# Binding a strand edge on an Actinomycetospora protein

The binder covered an exposed β-strand edge and the neighboring strands and loops of its target, a putative restriction endonuclease domain-containing protein from Actinomycetospora. This surface mixes small hydrophobic side chains with histidines and arginines. The binder was a 67-residue minibinder. All structures and outcomes here were computed, and none was measured in an experiment.

Target sequence: MAAVIAEALEAQAPADLVVVRRAPVHFPGAVVRTPALLVAGAVRASYGPTDVRLAVEVEPTDDDRTSSPAVYGEHGVPHVWRVTPEPPTIRVFALRDGVHQQVAASAHVLAHAPFRLRVDLTEPTGR

Starting binder: SREEFADLVEEALDAGPPGWAVVDPDEAAFVTPRPDGAVTITLNGREVFRARSADEARERFVEPLRQ

Co-folded model of the target and the binder:
């Protein structure tokens, strides 16, 4: 699933945004998250929360796979996706008053932010 | 923006079943085309619109958003 999402985002990202795979995001308090993908304004040697437009966590191993890790919202990351496989589901979170709220859960997502995008987890990649 | 949201909803209508989540920074919708051709649109988790066809949804939901 991570490769399907990465390929879709990379194909659709505008020239002023980059998609980066498995880059650590360093938060205050020595907290680090390594999302499967992130969207940023530039490639960087190190990412902090203000560099990240979207963080995508795929098949998370955390006990609460249907919520957003609090650190993202606490530090102002505007969009988080949590992706689970059975059934294939993108849970889209948007930041509301310092807390990520789930705004969608679907295998089929059309969005305007962080850029105009379409992702379909049920569509075969390439073939 | 209302125009960008309307464009996404129209794309969801064109894509057809099983239905699409449409996410804009300020709003989230789910556009559900039914097997009989009817369309249901939920906005922020609440059903706000029903139409008998995608064409009716374009006329009565999508186009007013663009104005």
């Amino acid at each position: 699933m991570a490769a399907v999402i990465a390929e879709a985002l990379e194909a659709q990202a505008p020239a002023d945004l980059v998609v980066v795979r498995r880059a650590p995001v360093h938060f205050p308090g020595a907290v680090v998250r390594t999302p499967a993908l992130l969207v940023a304004g530039a490639v960087r040697a190190s990412y902090g929360p203000t560099d990240v437009r979207l963080a995508v966590e795929v098949e998370p191993t955390d006990d609460d796979r249907t919520s957003s890790p609090a650190v993202y919202g606490e530090h102002g990351v505007p969009h988080v996706w949590r992706v689970t496989p059975e059934p294939p589901t993108i849970r889209v979170f948007a930041l509301r008053d310092g807390v990520h709220q789930q705004v969608a859960a679907s295998a089929h997502v059309l969005a305007h932010a962080p850029f105009r995008l379409r992702v379909d987890l049920t569509e075969p990649t390439g073939r | 923006s209302r125009e960008e949201f309307a464009d996404l909803v129209e794309e969801a209508l064109d894509a057809g079943p099983p239905g699409w989540a449409v996410v804009d920074p300020d709003e989230a919708a789910f556009v559900t085309p039914r097997p009989d051709g009817a369309v249901t649109i939920t906005l922020n988790g609440r059903e706000v619109f029903r139409a008998r066809s995608a064409d009716e949804a374009r006329e009565r939901f999508v186009e007013p958003l663009r104005q």

Each trial mutated the best design so far and was compared with it.

## The first helix and the paired strand

Trial 1 combined E4S, L8H and A21W. Binder E4 had hydrogen-bonded to target H112, L8 had rested against target A111, H112 and R116, and A21 had paired its backbone with target H108 and L110. The set was predicted to destabilize the complex severely. No reliable binding mode emerged. Tryptophan may have crowded the paired strands, but its effect was not isolated.

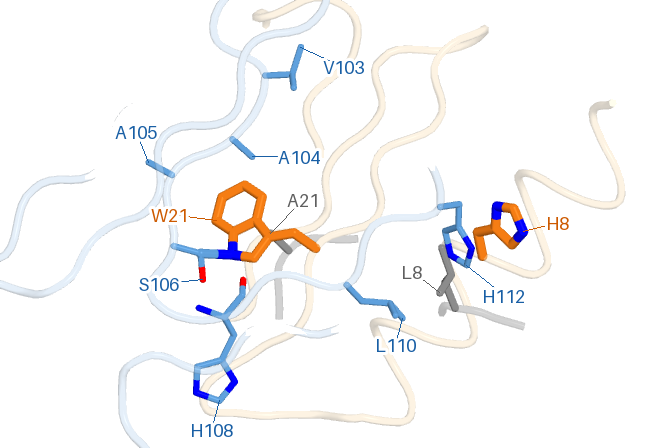
A21W and L8H near target H108, L110 and H112, with old side chains gray, new ones orange and target residues blue. Dashes in these pictures mark polar contacts in a single prediction; a bond that most other predictions lack is treated as absent in the text.

Trial 2 tried E11D, V23L and F30M. Binder E11 had touched target L110 and formed a salt bridge with R116. V23 had contacted target V92 and paired with the backbone of L110 and H112, while F30 grazed target S106. These mutations were predicted to destabilize the complex. The binder's placement became uncertain, perhaps partly because the shorter aspartate reached the arginine poorly.

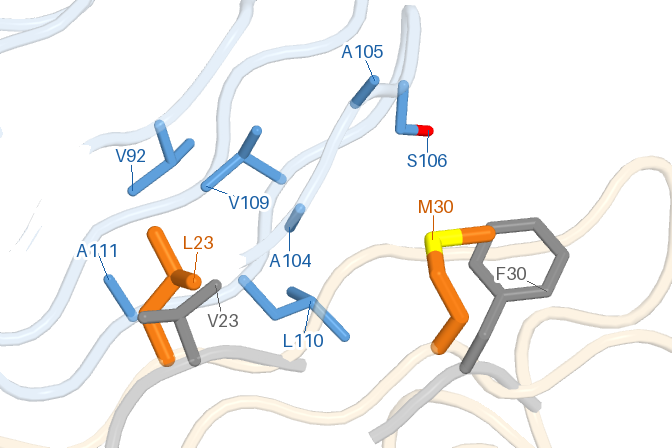
V23L and F30M near target V92, S106 and L110.

In trial 3, L8A and V23S replaced the binder side chains facing target A111, H112, R116 and V92. The prediction was a large destabilization, with no dependable pose. Both mutations removed hydrophobic surface, a plausible cause.

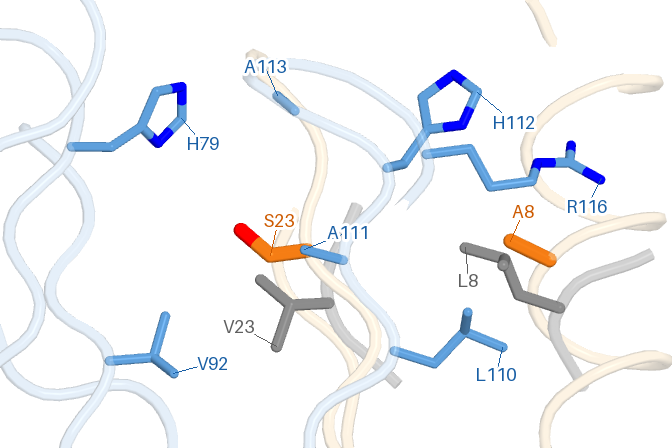
V23S and L8A near target V92, A111, H112 and R116.

Trial 4 made E4M alone, replacing the glutamate that lay against target H112 and hydrogen-bonded to it. This was predicted to stabilize the complex, and it was kept. Methionine still leaned on the histidine without the hydrogen bond, suggesting that a flexible nonpolar chain suited the spot better than a charge.

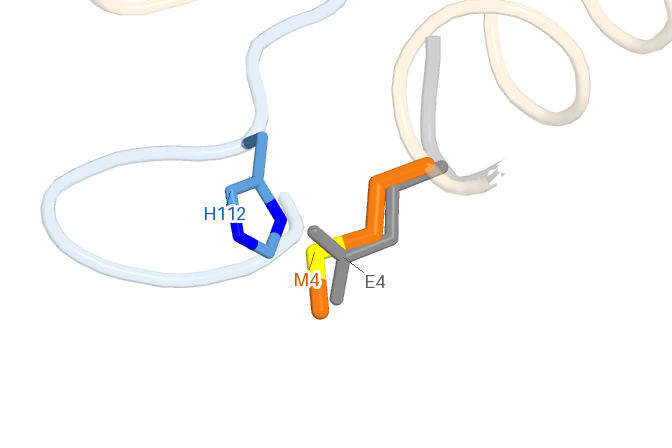
E4M beside target H112.

Trial 5 paired D7E with I41M. Binder D7 had only brushed target R116, and I41 had no lasting target contact. The pair was predicted to destabilize the complex. E7 gained a salt bridge with target R116, while M41 stayed out of the interface, so the contacts did not explain the loss.

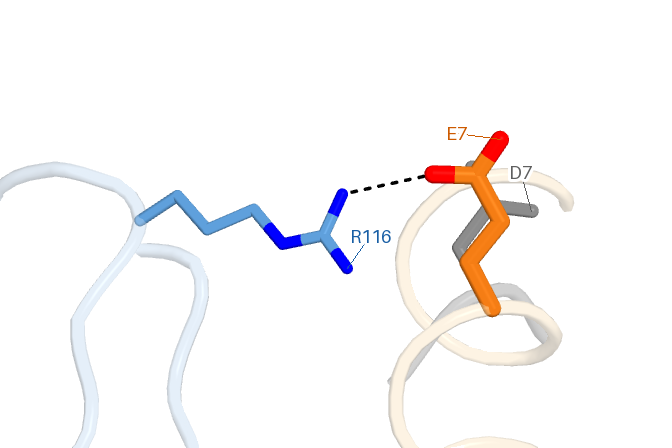
D7E beside target R116.

Trial 6 introduced L8I and V23M. The leucine had sat against target L110, A111, H112 and R116, and the valine against V92. A large predicted destabilization followed, and the binder found no convincing position. The altered shapes may have fitted poorly in this arrangement.

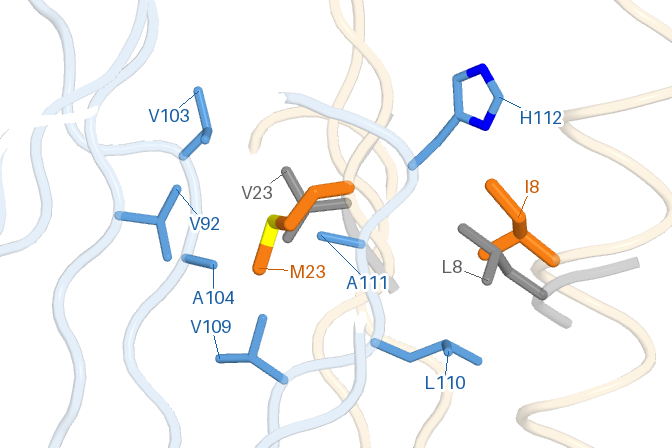
V23M and L8I near target V92, V103, A111 and H112.

## Side chains along the strand edge

Trial 7 tested W20F. The binder's tryptophan had spread across target H108, V109, L110, R118 and D120. The swap was predicted to destabilize the complex. Phenylalanine reached the same residues, but its smaller ring probably covered them less fully.

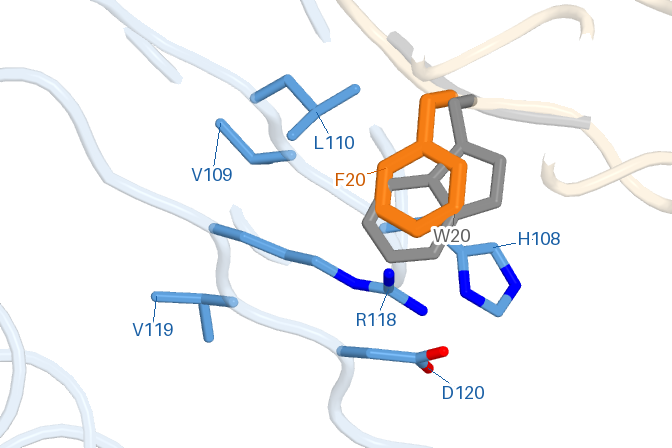
W20F against target H108, V109, L110, R118 and D120.

Trial 8 made V23M by itself, changing the side chain next to target V92. It was predicted to destabilize the complex greatly, leaving no trustworthy pose. Methionine alone was thus enough to upset this version of the binder, possibly because the longer chain lacked room.

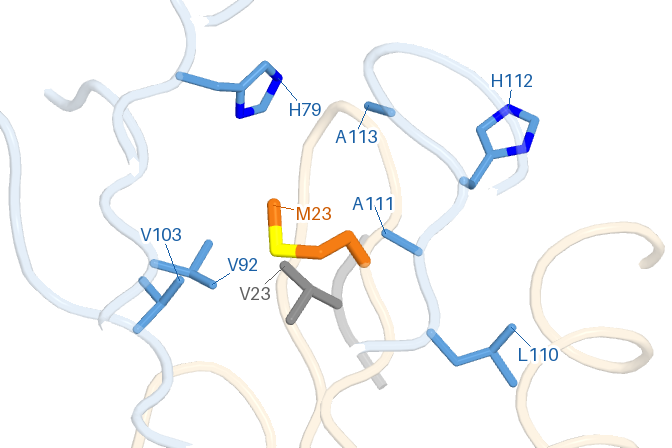
V23M near target V92, V103 and A111.

Trial 9 brought together L8I, V23M and F30Q. Binder L8 had covered target L110, A111, H112 and R116, V23 had met V92, and F30 had skimmed S106. The trio was predicted to stabilize the complex and became the best design so far.

Binder M23 kept the backbone pairing and reached target V92, V103 and A111, while Q30 hydrogen-bonded to the backbone of target A105. Binder I8 and M4 lost steady contact with the target. Elsewhere, binder E11 gained a hydrogen bond to target H112, D26 gained a backbone hydrogen bond to target R96, and W20 touched target V119. Only F30Q separated this design from trial 6, so glutamine made the difference in that background, perhaps by seating the binder in a way that accommodated methionine.

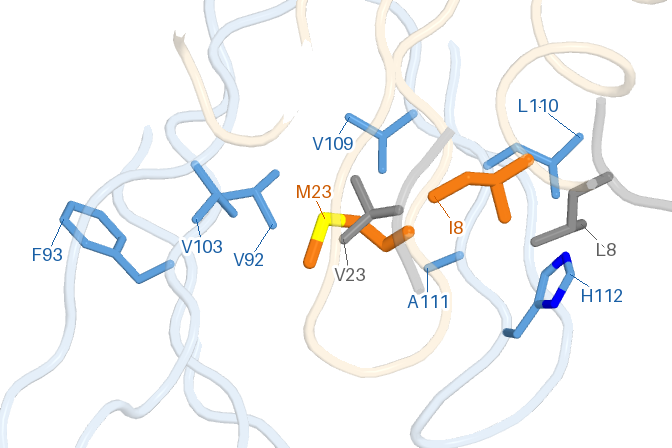
V23M and L8I near target V92, V103, L110 and A111.

## The loops and their neighbors

Trial 10 combined M4V and G45A. Binder M4 no longer had a steady partner, and G45 shared a backbone hydrogen bond with target V103. The model predicted a more stable complex, and both mutations were carried forward. A45 retained that bond and added packing against target V103, whereas V4 made no regular contact. The new methyl group was the likelier contributor, though neither mutation was tried alone.

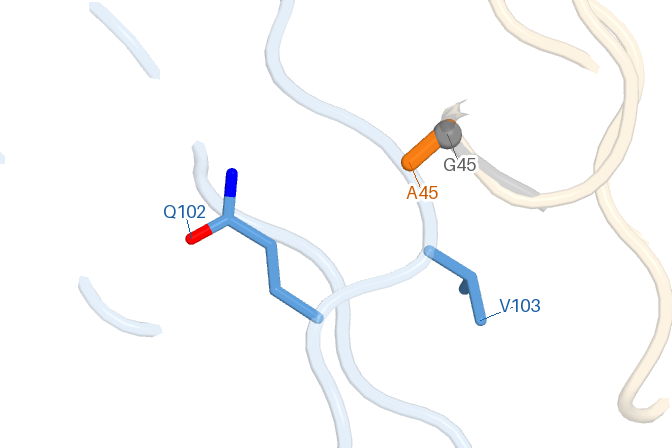
G45A beside target Q102 and V103.

Trial 11 made G19D and W20F. Binder G19 had lightly touched target S106 and H108, next to the patch from H108 to D120 under W20. Together they were predicted to destabilize the complex sharply. D19 remained at the margin, F20 held only target V109, and binder P18 lost target H108. The smaller ring and altered loop apparently loosened this end of the interface.

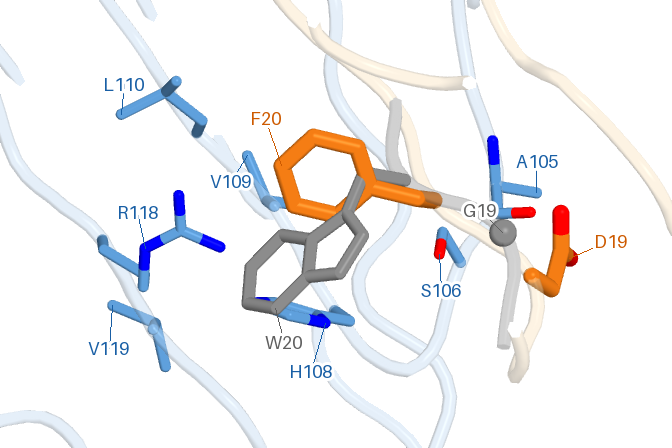
W20F and G19D near target S106, H108, V109 and R118.

Trial 12 isolated G19D, at the glycine skirting target S106 and H108. Predicted stability fell steeply. D19 formed hydrogen bonds with both residues, and binder V4, I8 and E11 picked up packing contacts. However, binder E11 lost its hydrogen bond to target H112, W20 lost target D120, and V22 lost target L110. Glycine may have allowed a loop shape that kept the following strand seated.

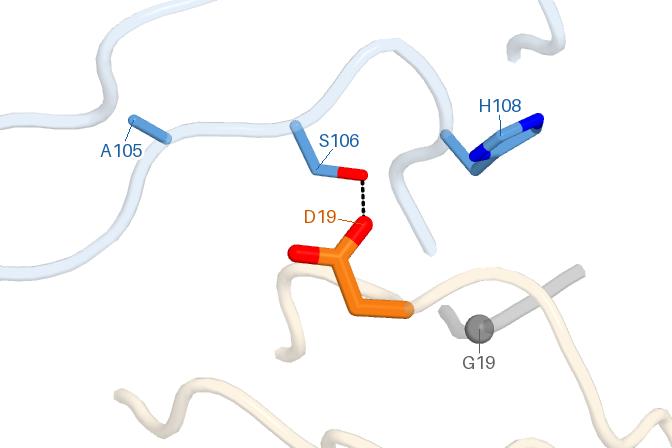
G19D near target A105, S106 and H108.

Trial 13 grouped D7E, W20F and A29L. Of the original residues, only W20 had steadily touched the target, around H108, L110 and R118. The group was predicted to destabilize the complex heavily, and no clear docking remained. Losing tryptophan probably contributed, as in trial 7, but the other mutations may have mattered too.

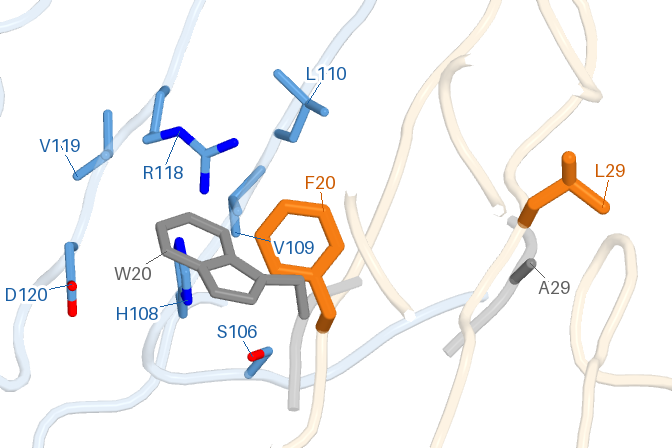
W20F and A29L near target S106, H108, L110 and R118.

Trial 14 combined G19D, W20F and D24A. Binder G19 had bordered target S106 and H108, W20 had filled its broad patch, and D24 had nestled against target H112 with a hydrogen bond. The result was a major predicted destabilization. D19 made a backbone hydrogen bond to target S106, F20 retained just H108 and L110, and A24 merely grazed H79 and A113. Both ends of the binder's strand seemed to have lost support.

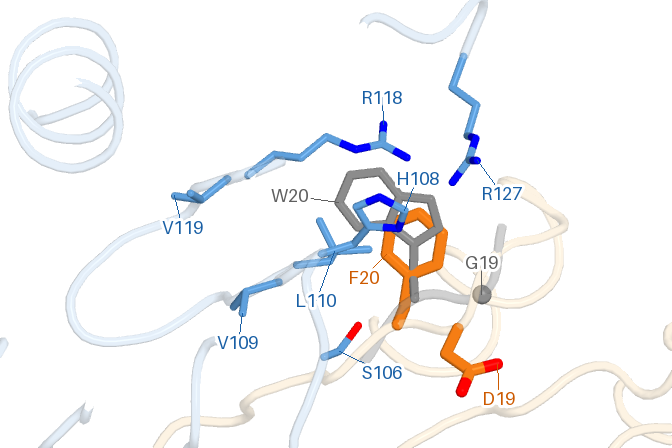
W20F and G19D near target S106, H108 and L110.

In trial 15, A15S accompanied D24A. Binder A15 had made glancing contact with target L110, and D24 had hydrogen-bonded to H112. The complex was predicted to be far less stable, with no credible pose. Alanine could not supply that side-chain bond, a likely cost, although serine might also have unsettled the helix.

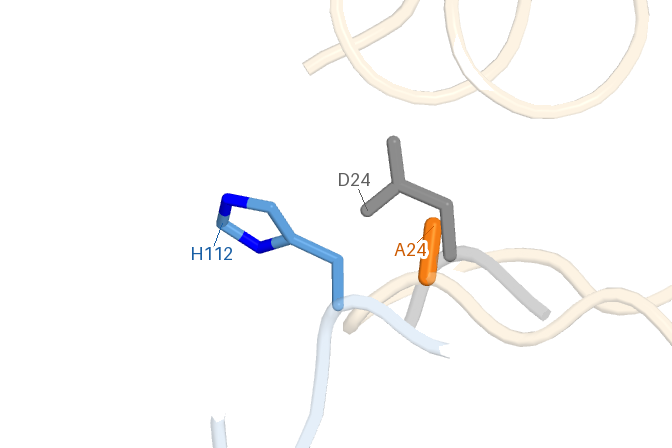
D24A beside target H112.

Trial 16 tried P18V and N44D. Binder P18 had lain against target H108, and N44 against target V103. These were predicted to destabilize the complex strongly, leaving its geometry unresolved. Losing proline's rigidity or placing a charge beside a hydrophobic valine could each have been responsible.

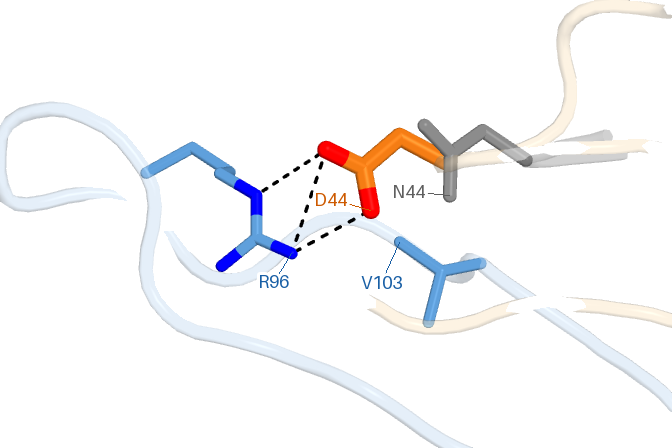
N44D near target R96 and V103.

## The whole interface

The best design overall came from trial 10 and carried E4V, L8I, V23M, F30Q and G45A. Its complex was predicted to be much more stable than the starting one, with a confidently modelled interface.

Final binder: SREVFADIVEEALDAGPPGWAVMDPDEAAQVTPRPDGAVTITLNAREVFRARSADEARERFVEPLRQ

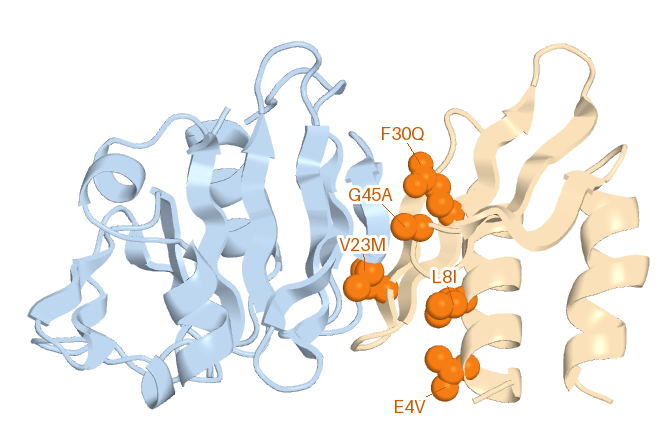
The whole final complex, with the target pale blue, the binder pale orange and side chains that differ from the start as orange spheres.

The predictions favored a binder strand whose backbone, at A21 and M23, paired with target H108, L110 and H112. Along it, they favored tryptophan at 20 over the patch including target V109, R118 and D120, and valine at 22 against L110. Methionine at 23 filled the hydrophobic site at target V92, V103 and A111, but succeeded only alongside I8 and Q30.

Around that core, the favored design placed the acidic binder residues E11 and D24 by target H112, with salt bridges from E11 to target R116 and from E27 to target R96. Binder P18 rested on target H108, and small or uncharged A28, N44 and A45 surrounded target V103.

The predictions argued against shrinking W20, replacing G19 with aspartate, or introducing V23M alone. Combinations that removed D24, put tryptophan at 21 or charged position 44 also fared poorly, though individual blame remained uncertain. New polar contacts, as trials 5 and 12 showed, did not guarantee greater predicted stability.